# Side-chain recognition between a minibinder and CheW

The binder covers a largely nonpolar surface of CheW, where β-strands and their neighbouring loops present aliphatic and aromatic side chains among exposed backbone groups. The target is a chemotaxis protein from Gammaproteobacteria, and the binder is a helical protein of 64 residues that meets it mainly through helices 1 and 3.

Target sequence: MRTNGIVYRINNTLCATVTSEVSEVIQNAKAQSVPLTRPWLSGVIHVRGSIIPVTDFEAFINEQKGSAPEQVAPVPNDRSSNAIIIFNQDNWAYGIKISHILGLQNFEIDEIPDDVVLPNNLSDLREIVTGTATIYGEKAYLLSLPKLTNIRAFMQPHHF

Starting binder sequence: MSEETKKAPKLADRIVIKYFNGEDVHDDVTDDEIEELREYFVKNAHKAPNSYIYAQLLELILNN

Predicted structure:
């Protein structure tokens, strides 16, 4: 089955999300920080009258692996060219900050075997992996971002 | 979803957006009304992560 998706990297793993699951992609948005939230919650952005929470996806994944980023207090410039992918689930909108967007591609979806060994970056995200594809001559993993709302850690941005 | 659940996020969005734009949030609402809204989201923080986020932002606004 061929489809269109947004292609991006999570650390060194090639991923894609089908466009039918994406509400929009926003570039150059600066998130406003929220007190007492997990470090992977970049904050909130304003989109057409709504406040949308933004998750730094690599930071979220690294925290799940116990690979906490060094806490050298840089002043990150969130005005960077990073992109935020917006999706909707259960009447809420969510933003996923991706530092390495490659663009839109058309690709064929391969079914994922039940016994597939996922890259380490995705081992805690098996529930959201829906397939694979060959993109740019490289194996890519299809991620259903709305399924993140089934992961308790993603739904708990609390600092504690 | 109840209608109250849908209305509270819209009000919070308006207040937060005014605040981040440097506008006077008190043109349309009082501190007492903002506090009532914050308490609503605190009570509902266990039901949705977005409620926790709204509660923290309204607290920030009340303290500034």
């Amino acid at each position: 089955m061929r489809t269109n998706g947004i292609v991006y990297r999570i650390n060194n793993t090639l991923c894609a999300t089908v466009t039918s699951e994406v509400s929009e992609v926003i570039q150059n948005a600066k998130a406003q920080s929220v007190p007492l939230t997990r470090p992977w919650l970049s904050g909130v952005i304003h989109v057409r009258g709504s406040i949308i929470p933004v998750t730094d996806f690599e930071a979220f994944i690294n925290e799940q692996k116990g690979s906490a980023p060094e806490q050298v207090a840089p002043v990150p410039n969130d005005r960077s060219s990073n992109a935020i992918i917006i999706f909707n689930q259960d009447n809420w909108a969510y933003g996923i900050k991706i530092s390495h967007i490659l663009g839109l591609q058309n690709f064929e979806i391969d079914e994922i075997p039940d016994d597939v060994v996922l890259p380490n970056n995705l081992s805690d995200l098996r529930e959201i992996v829906t397939g694979t594809a060959t993109i740019y001559g490289e194996k890519a993993y299809l991620l259903s971002l709305p399924k993140l709302t089934n992961i308790r850690a993603f739904m708990q941005p609390h600092h504690f | 979803m109840s209608e109250e659940t849908k209305k509270a996020p819209k009000l919070a969005d308006r207040i937060v957006i005014k605040y981040f734009n440097g506008e006077d949030v008190h043109d349309d609402v009082t501190d007492d009304e903002i506090e009532e809204l914050r308490e609503y989201f605190v009570k509902n923080a266990h039901k949705a992560p977005n409620s926790y986020i709204y509660a923290q932002l309204l607290e920030l606004i009340l303290n500034n």

Every structure here, and every gain, loss or lack of change in binding, is computed rather than measured. Each design makes substitutions in the current lead, the best binder so far, and is compared with it.

1. The double substitution p.Ile17Glu/p.Tyr52Phe alters both contact helices. Binder Ile17 in helix 1 rests against target His46, Gly49 and Ile51. Binder Tyr52 in helix 3 touches target Leu36, Thr37 and His158 and hydrogen-bonds to the Leu36 backbone. If both changes are applied, predicted binding goes down sharply. No reliable bound arrangement emerges. Burying a charge and deleting a hydroxyl are both plausible causes, and this design cannot separate them.

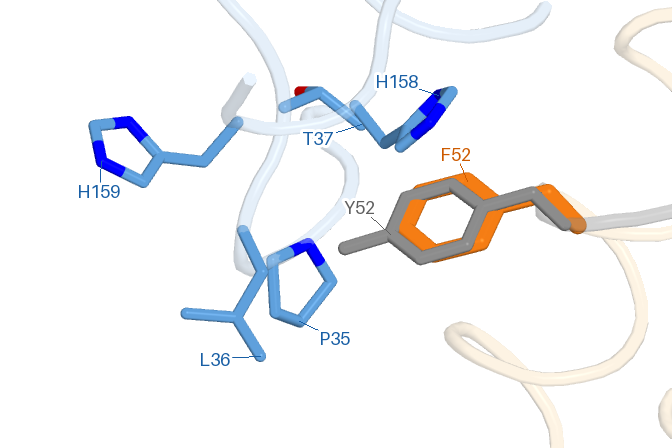
The p.Tyr52Phe site with target Leu36, Thr37 and His158, showing the old side chain in gray, the new in orange and target residues in blue. Only one of the repeated predictions is pictured each time, with dashes for its possible hydrogen bonds; some don't hold up in repeat predictions, and the text doesn't count them.

2. In helix 1, p.Asp13Asn turns a carboxylate into an amide. Binder Asp13 lies against target Ser50 and Ile51 and hydrogen-bonds to the Ile51 backbone. The substitution is predicted to be a major setback. Asparagine keeps these contacts and adds a bond to the target Gly49 backbone, while binder Tyr54 reaches target Ile51, so the contacts do not explain the loss. A charged carboxylate may simply be the stronger hydrogen-bond acceptor.

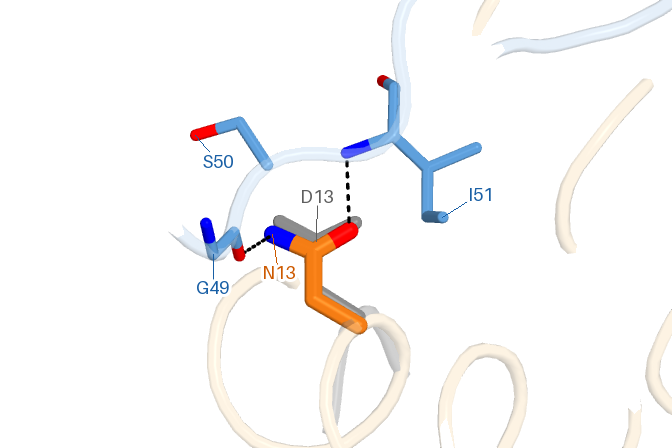
The p.Asp13Asn substitution beside target Gly49, Ser50 and Ile51.

3. The substitution p.Tyr52Val shortens the binder side chain that spans target Leu36, Thr37 and His158. With valine in place, predicted binding falls steeply. Only the contact with target His158 survives. Valine has no hydroxyl to offer the Leu36 backbone and is probably too short to bridge the two target loops.

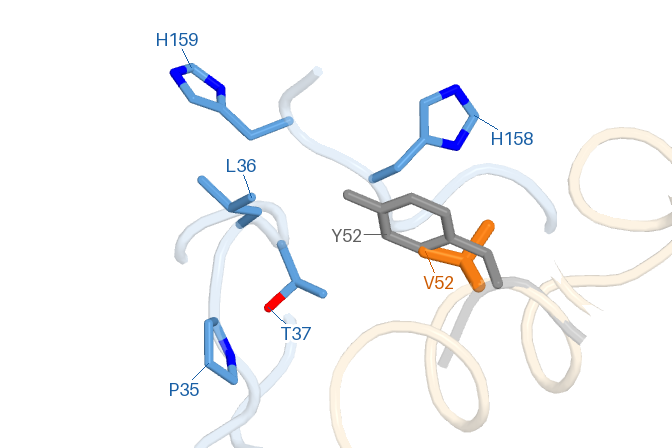
The p.Tyr52Val substitution with target Leu36, Thr37 and His158.

4. In p.Asp13Trp, a large indole replaces the binder aspartate bonded to the target Ile51 backbone. The sequence containing it is expected to bind far more loosely. The binder cannot be placed with confidence, perhaps because tryptophan crowds the target strand and cannot accept a hydrogen bond as aspartate does.

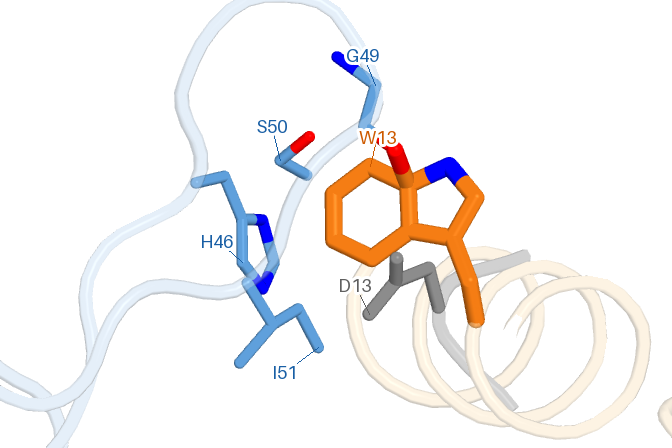
The p.Asp13Trp substitution near target His46, Gly49, Ser50 and Ile51.

5. A small polar residue enters helix 3 with p.Tyr52Asn, where the tyrosine reaches target Leu36, Thr37 and His158. If this change is made, computed binding drops a long way. Asparagine touches and hydrogen-bonds to target His158 but loses Leu36 and Thr37. As with valine, reach seems to be lacking, and a bond to a different partner does not compensate.

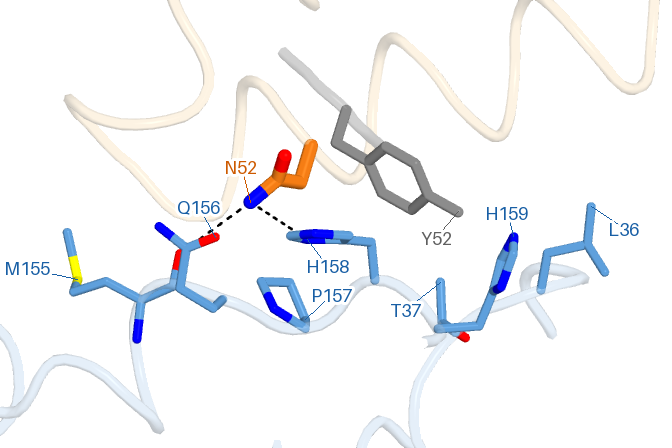
The p.Tyr52Asn substitution among target Leu36, Thr37, Pro157 and His158.

6. The substitution p.Tyr54Arg replaces a helix 3 ring that leans on target Trp92. It is predicted to be an improvement, and this design becomes the current lead. Arginine keeps the Trp92 contact, touches target Ile51 and hydrogen-bonds to its backbone. Binder Asn50 gains bonds to target Tyr94 and the Ala93 backbone, although binder Ile53 and Gln56 lose some packing. A long, flexible donor probably suits this position because it can reach an exposed backbone carbonyl.

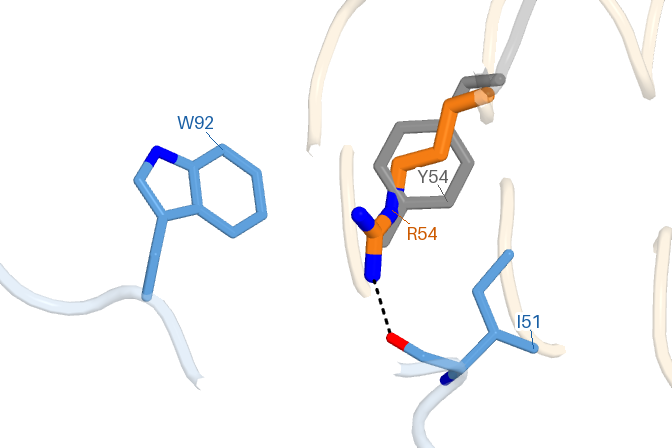
The p.Tyr54Arg substitution with target Ile51 and Trp92.

7. In helix 1, p.Phe20Ile replaces an aromatic ring lying against target Gln32. With isoleucine in place, modelled binding falls. The Gln32 contact persists, while binder Ile53 trades target Val44 for Leu41 and binder Gln56 regains target Leu36. These shifts give no clear cause, though a broad ring may cover the glutamine better.

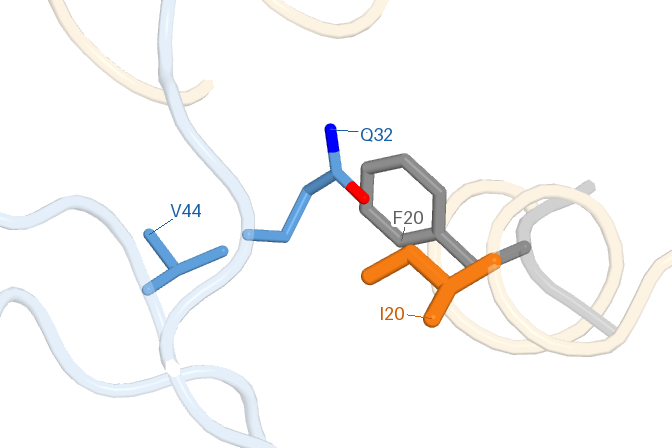
The p.Phe20Ile substitution beside target Gln32 and Val44.

8. The pair p.Asp13Glu/p.Val16Asn changes helix 1 residues that both touch target Ile51, the aspartate also bonding to its backbone. This sequence is predicted to bind much more loosely, and it yields no dependable complex. Glutamate keeps the charge but may overshoot the backbone, while asparagine puts a polar group beside a hydrocarbon side chain. Either could be responsible.

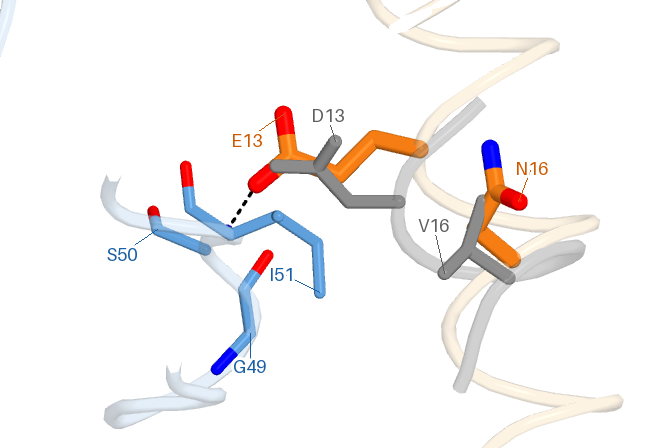
The p.Asp13Glu/p.Val16Asn pair with target Gly49, Ser50 and Ile51.

9. In helix 3, p.Tyr52Asn/p.Gln56Lys replaces the tyrosine bonded to the target Leu36 backbone and a glutamine that now touches target Val34. If both are applied, binding is expected to go down greatly. The model finds no convincing placement. Asparagine at this position is already damaging alone in design 5, and lysine evidently does not rescue it.

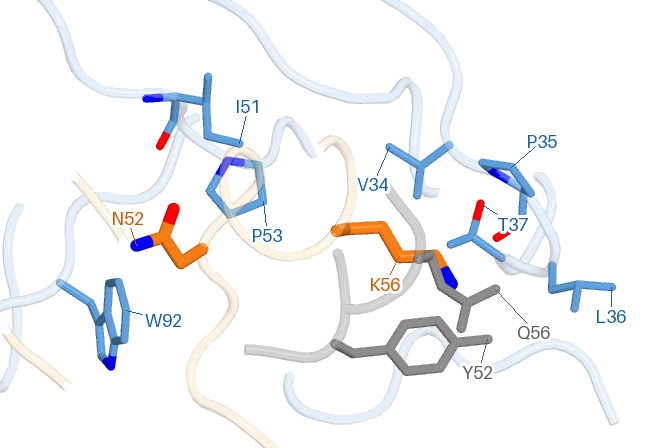
The p.Tyr52Asn/p.Gln56Lys variant laid onto the earlier design's pose, with target Val34, Pro35, Leu36 and Thr37.

10. The substitution p.Asp13Val puts a compact hydrocarbon where the binder carboxylate meets target Ser50 and Ile51. The prediction is a severe setback, with no trustworthy bound structure. Valine's side chain cannot hydrogen-bond, which suggests that small size is not enough opposite this stretch of backbone.

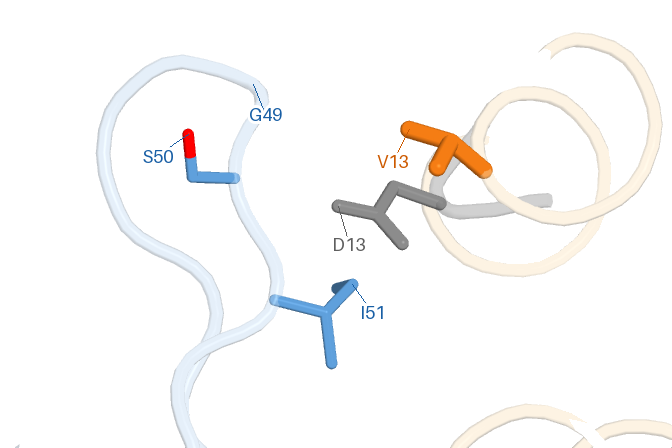
The p.Asp13Val substitution near target Gly49, Ser50 and Ile51.

11. At the binder's amino terminus, p.Met1Leu changes a residue that only grazes target Asn91. With leucine in place, predicted binding stays about level, and the current lead is retained. Leucine makes no lasting target contact, so there is probably little at stake in this exchange.

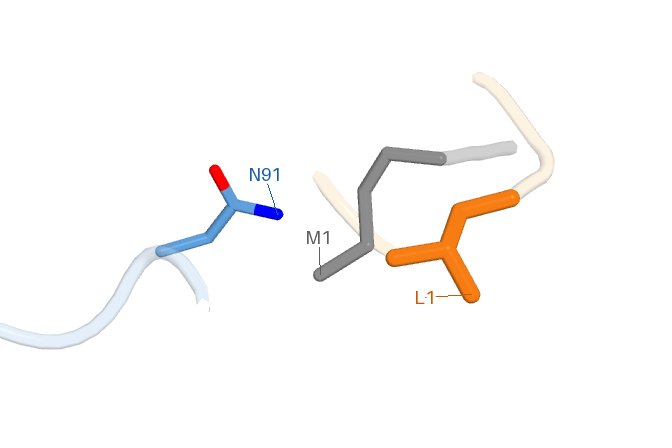
The p.Met1Leu substitution with target Asn91.

12. The pair p.Ala45Leu/p.Leu57Ile alters a helix 2 alanine that brushes target His158 and a helix 3 leucine seated on target Val34 and Val44. The resulting sequence is computed to bind far more loosely. Binder Leu45 finds no steady partner, while Ile57 still meets both valines. Packing shifts elsewhere, with binder Ile17 losing target Ile51 and binder Asn50 losing target Trp92. Added bulk or β-branching within a helix may disturb the fit, but neither is tested alone.

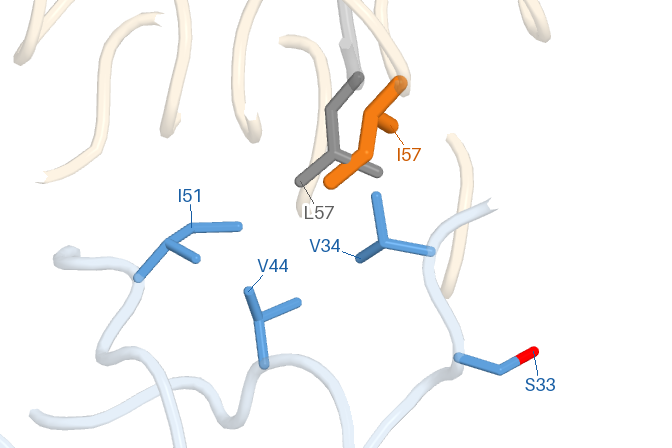
The p.Leu57Ile substitution among target Ser33, Val34, Val44 and Ile51.

13. Around the start of helix 3, p.Ala48Leu/p.Pro49Asp replaces two small residues. The loop alanine lightly touches target Trp92, Tyr94 and Met155, and the proline nestles against target Tyr94, Met155 and Pro157. If the pair is introduced, predicted binding goes down heavily. No well-defined complex results. Leucine may be too bulky here, or aspartate may be costly to strip of water in such nonpolar surroundings.

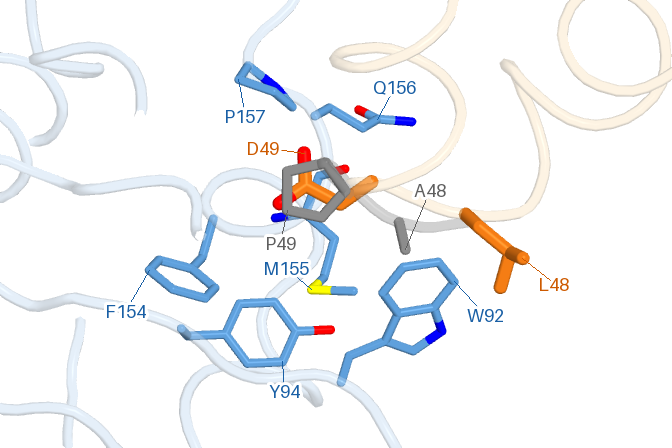
The p.Ala48Leu/p.Pro49Asp pair with target Trp92, Tyr94, Met155 and Pro157.

14. The substitutions p.Asn50Gln/p.Ser51Leu lie side by side in helix 3. Binder Asn50 contacts target Pro53, Trp92 and Tyr94, bonding to Tyr94 and the Ala93 backbone, while binder Ser51 scarcely reaches target Trp92. The pair is a predicted improvement and is carried forward. Glutamine gives up Tyr94 but keeps the other partners, and leucine settles against Trp92 as binder Arg54 leaves it. Binder Ile53 regains target Leu41, and binder Gln56 regains target Leu36. Nonpolar cover for the indole may help, although the credit belongs to the pair.

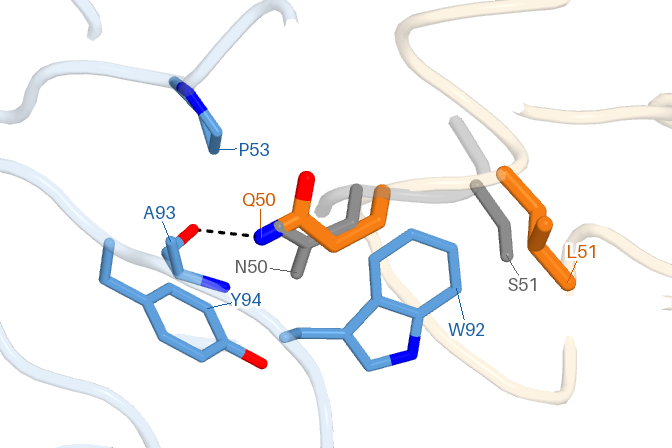
The p.Asn50Gln/p.Ser51Leu pair with target Pro53, Trp92, Ala93 and Tyr94.

15. At the binder's carboxyl terminus, p.Asn64Gln lengthens a residue with no stable target contact. With glutamine in place, computed binding is essentially level, and the change is not kept. Binder Gln56 picks up target Pro35, but the new side chain has no partner, which probably explains the indifference.

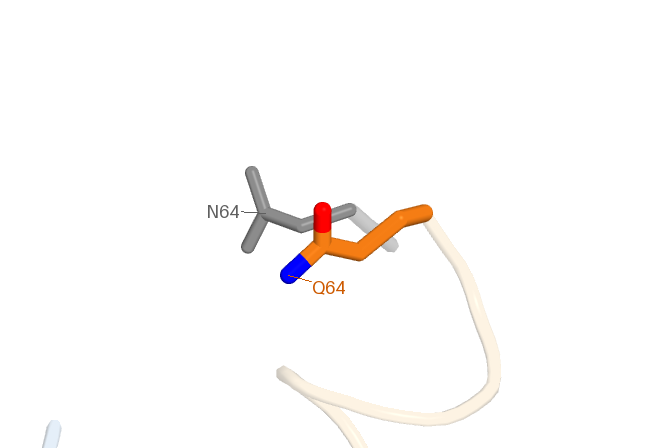
The p.Asn64Gln substitution, with no target residue close enough to draw.

16. In helix 1, p.Pro9Val replaces a proline resting on target Trp92. The sequence containing valine is predicted to bind more tightly and becomes the current lead. Valine keeps the contact, and binder Met1 now joins it on the indole. It may fit the ring better, or steady the helix by restoring the backbone NH that proline lacks.

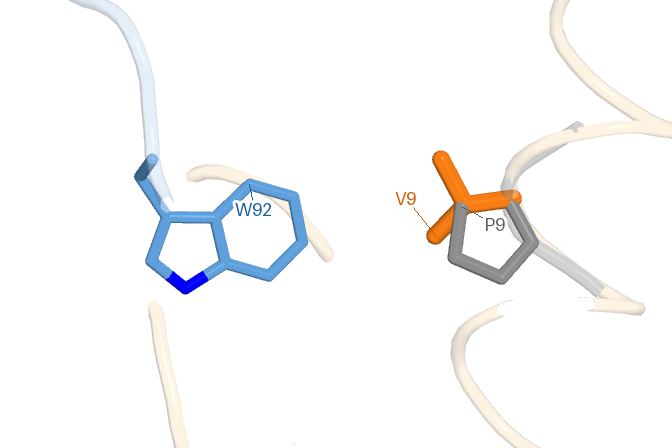
The p.Pro9Val substitution beside target Trp92.

17. The helix 1 pair p.Ile17Val/p.Phe20Lys changes the isoleucine covering target His46, Gly49 and Ile51 and the phenylalanine on target Gln32. With both in place, predicted binding falls, and the current lead stands. Each new side chain touches only target His46. Uncovering Gln32, Gly49 and Ile51 probably accounts for the decline, though each substitution's share is unknown.

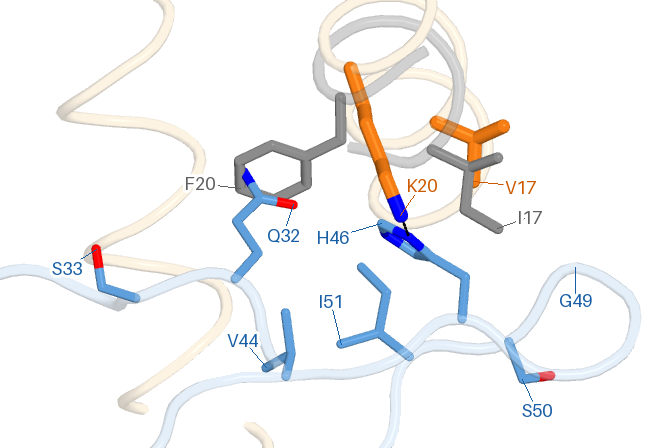
The p.Ile17Val/p.Phe20Lys pair with target Gln32, His46, Gly49 and Ile51.

The best overall is design 16, which carries p.Pro9Val/p.Asn50Gln/p.Ser51Leu/p.Tyr54Arg. Its interface is modelled with confidence, and it is predicted to bind far better than the starting binder.

Final binder sequence: MSEETKKAVKLADRIVIKYFNGEDVHDDVTDDEIEELREYFVKNAHKAPQLYIRAQLLELILNN

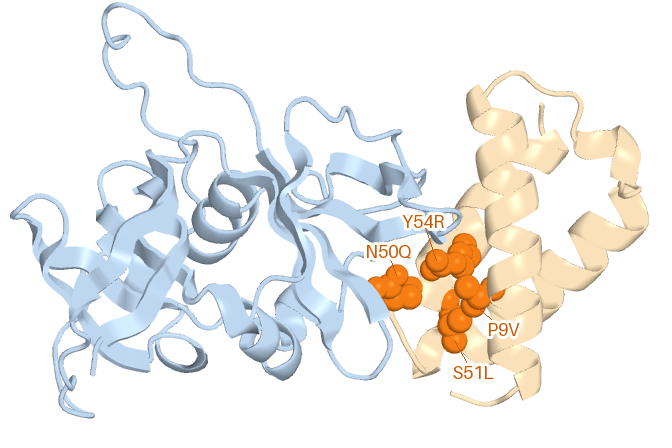
The whole final complex, with the target pale blue, the binder pale orange and the side chains that differ from the start as orange spheres.

The predictions favor a binder that hydrogen-bonds to CheW's exposed backbone and surrounds those bonds with nonpolar packing. Binder Asp13, a short charged acceptor, and Arg54, a long donor, both engage the backbone of target Ile51. Binder Tyr52 has the reach to bond to the target Leu36 backbone while touching His158, and the amide of binder Gln50 meets the target Ala93 backbone.

Around target Trp92, the favored side chains are aliphatic: binder Val9 and, tested only together with Gln50, Leu51. Binder Val16 and Ile17 cover target Ile51, binder Phe20 lays a ring on target Gln32, and binder Pro49 fits against target Met155 and Pro157. Binder Ile53 and Leu57 occupy the nonpolar patch around target Val34.

The predictions argue most clearly against replacing binder Asp13, even with its amide, and against shortening binder Tyr52, and they also disfavor losing the ring of binder Phe20. Paired substitutions suggest, less firmly, avoiding polar or charged groups at binder positions 16, 17 and 49, extra bulk at 45 and 48, and β-branching at 57. Conservative changes at the binder's termini are expected to make little difference.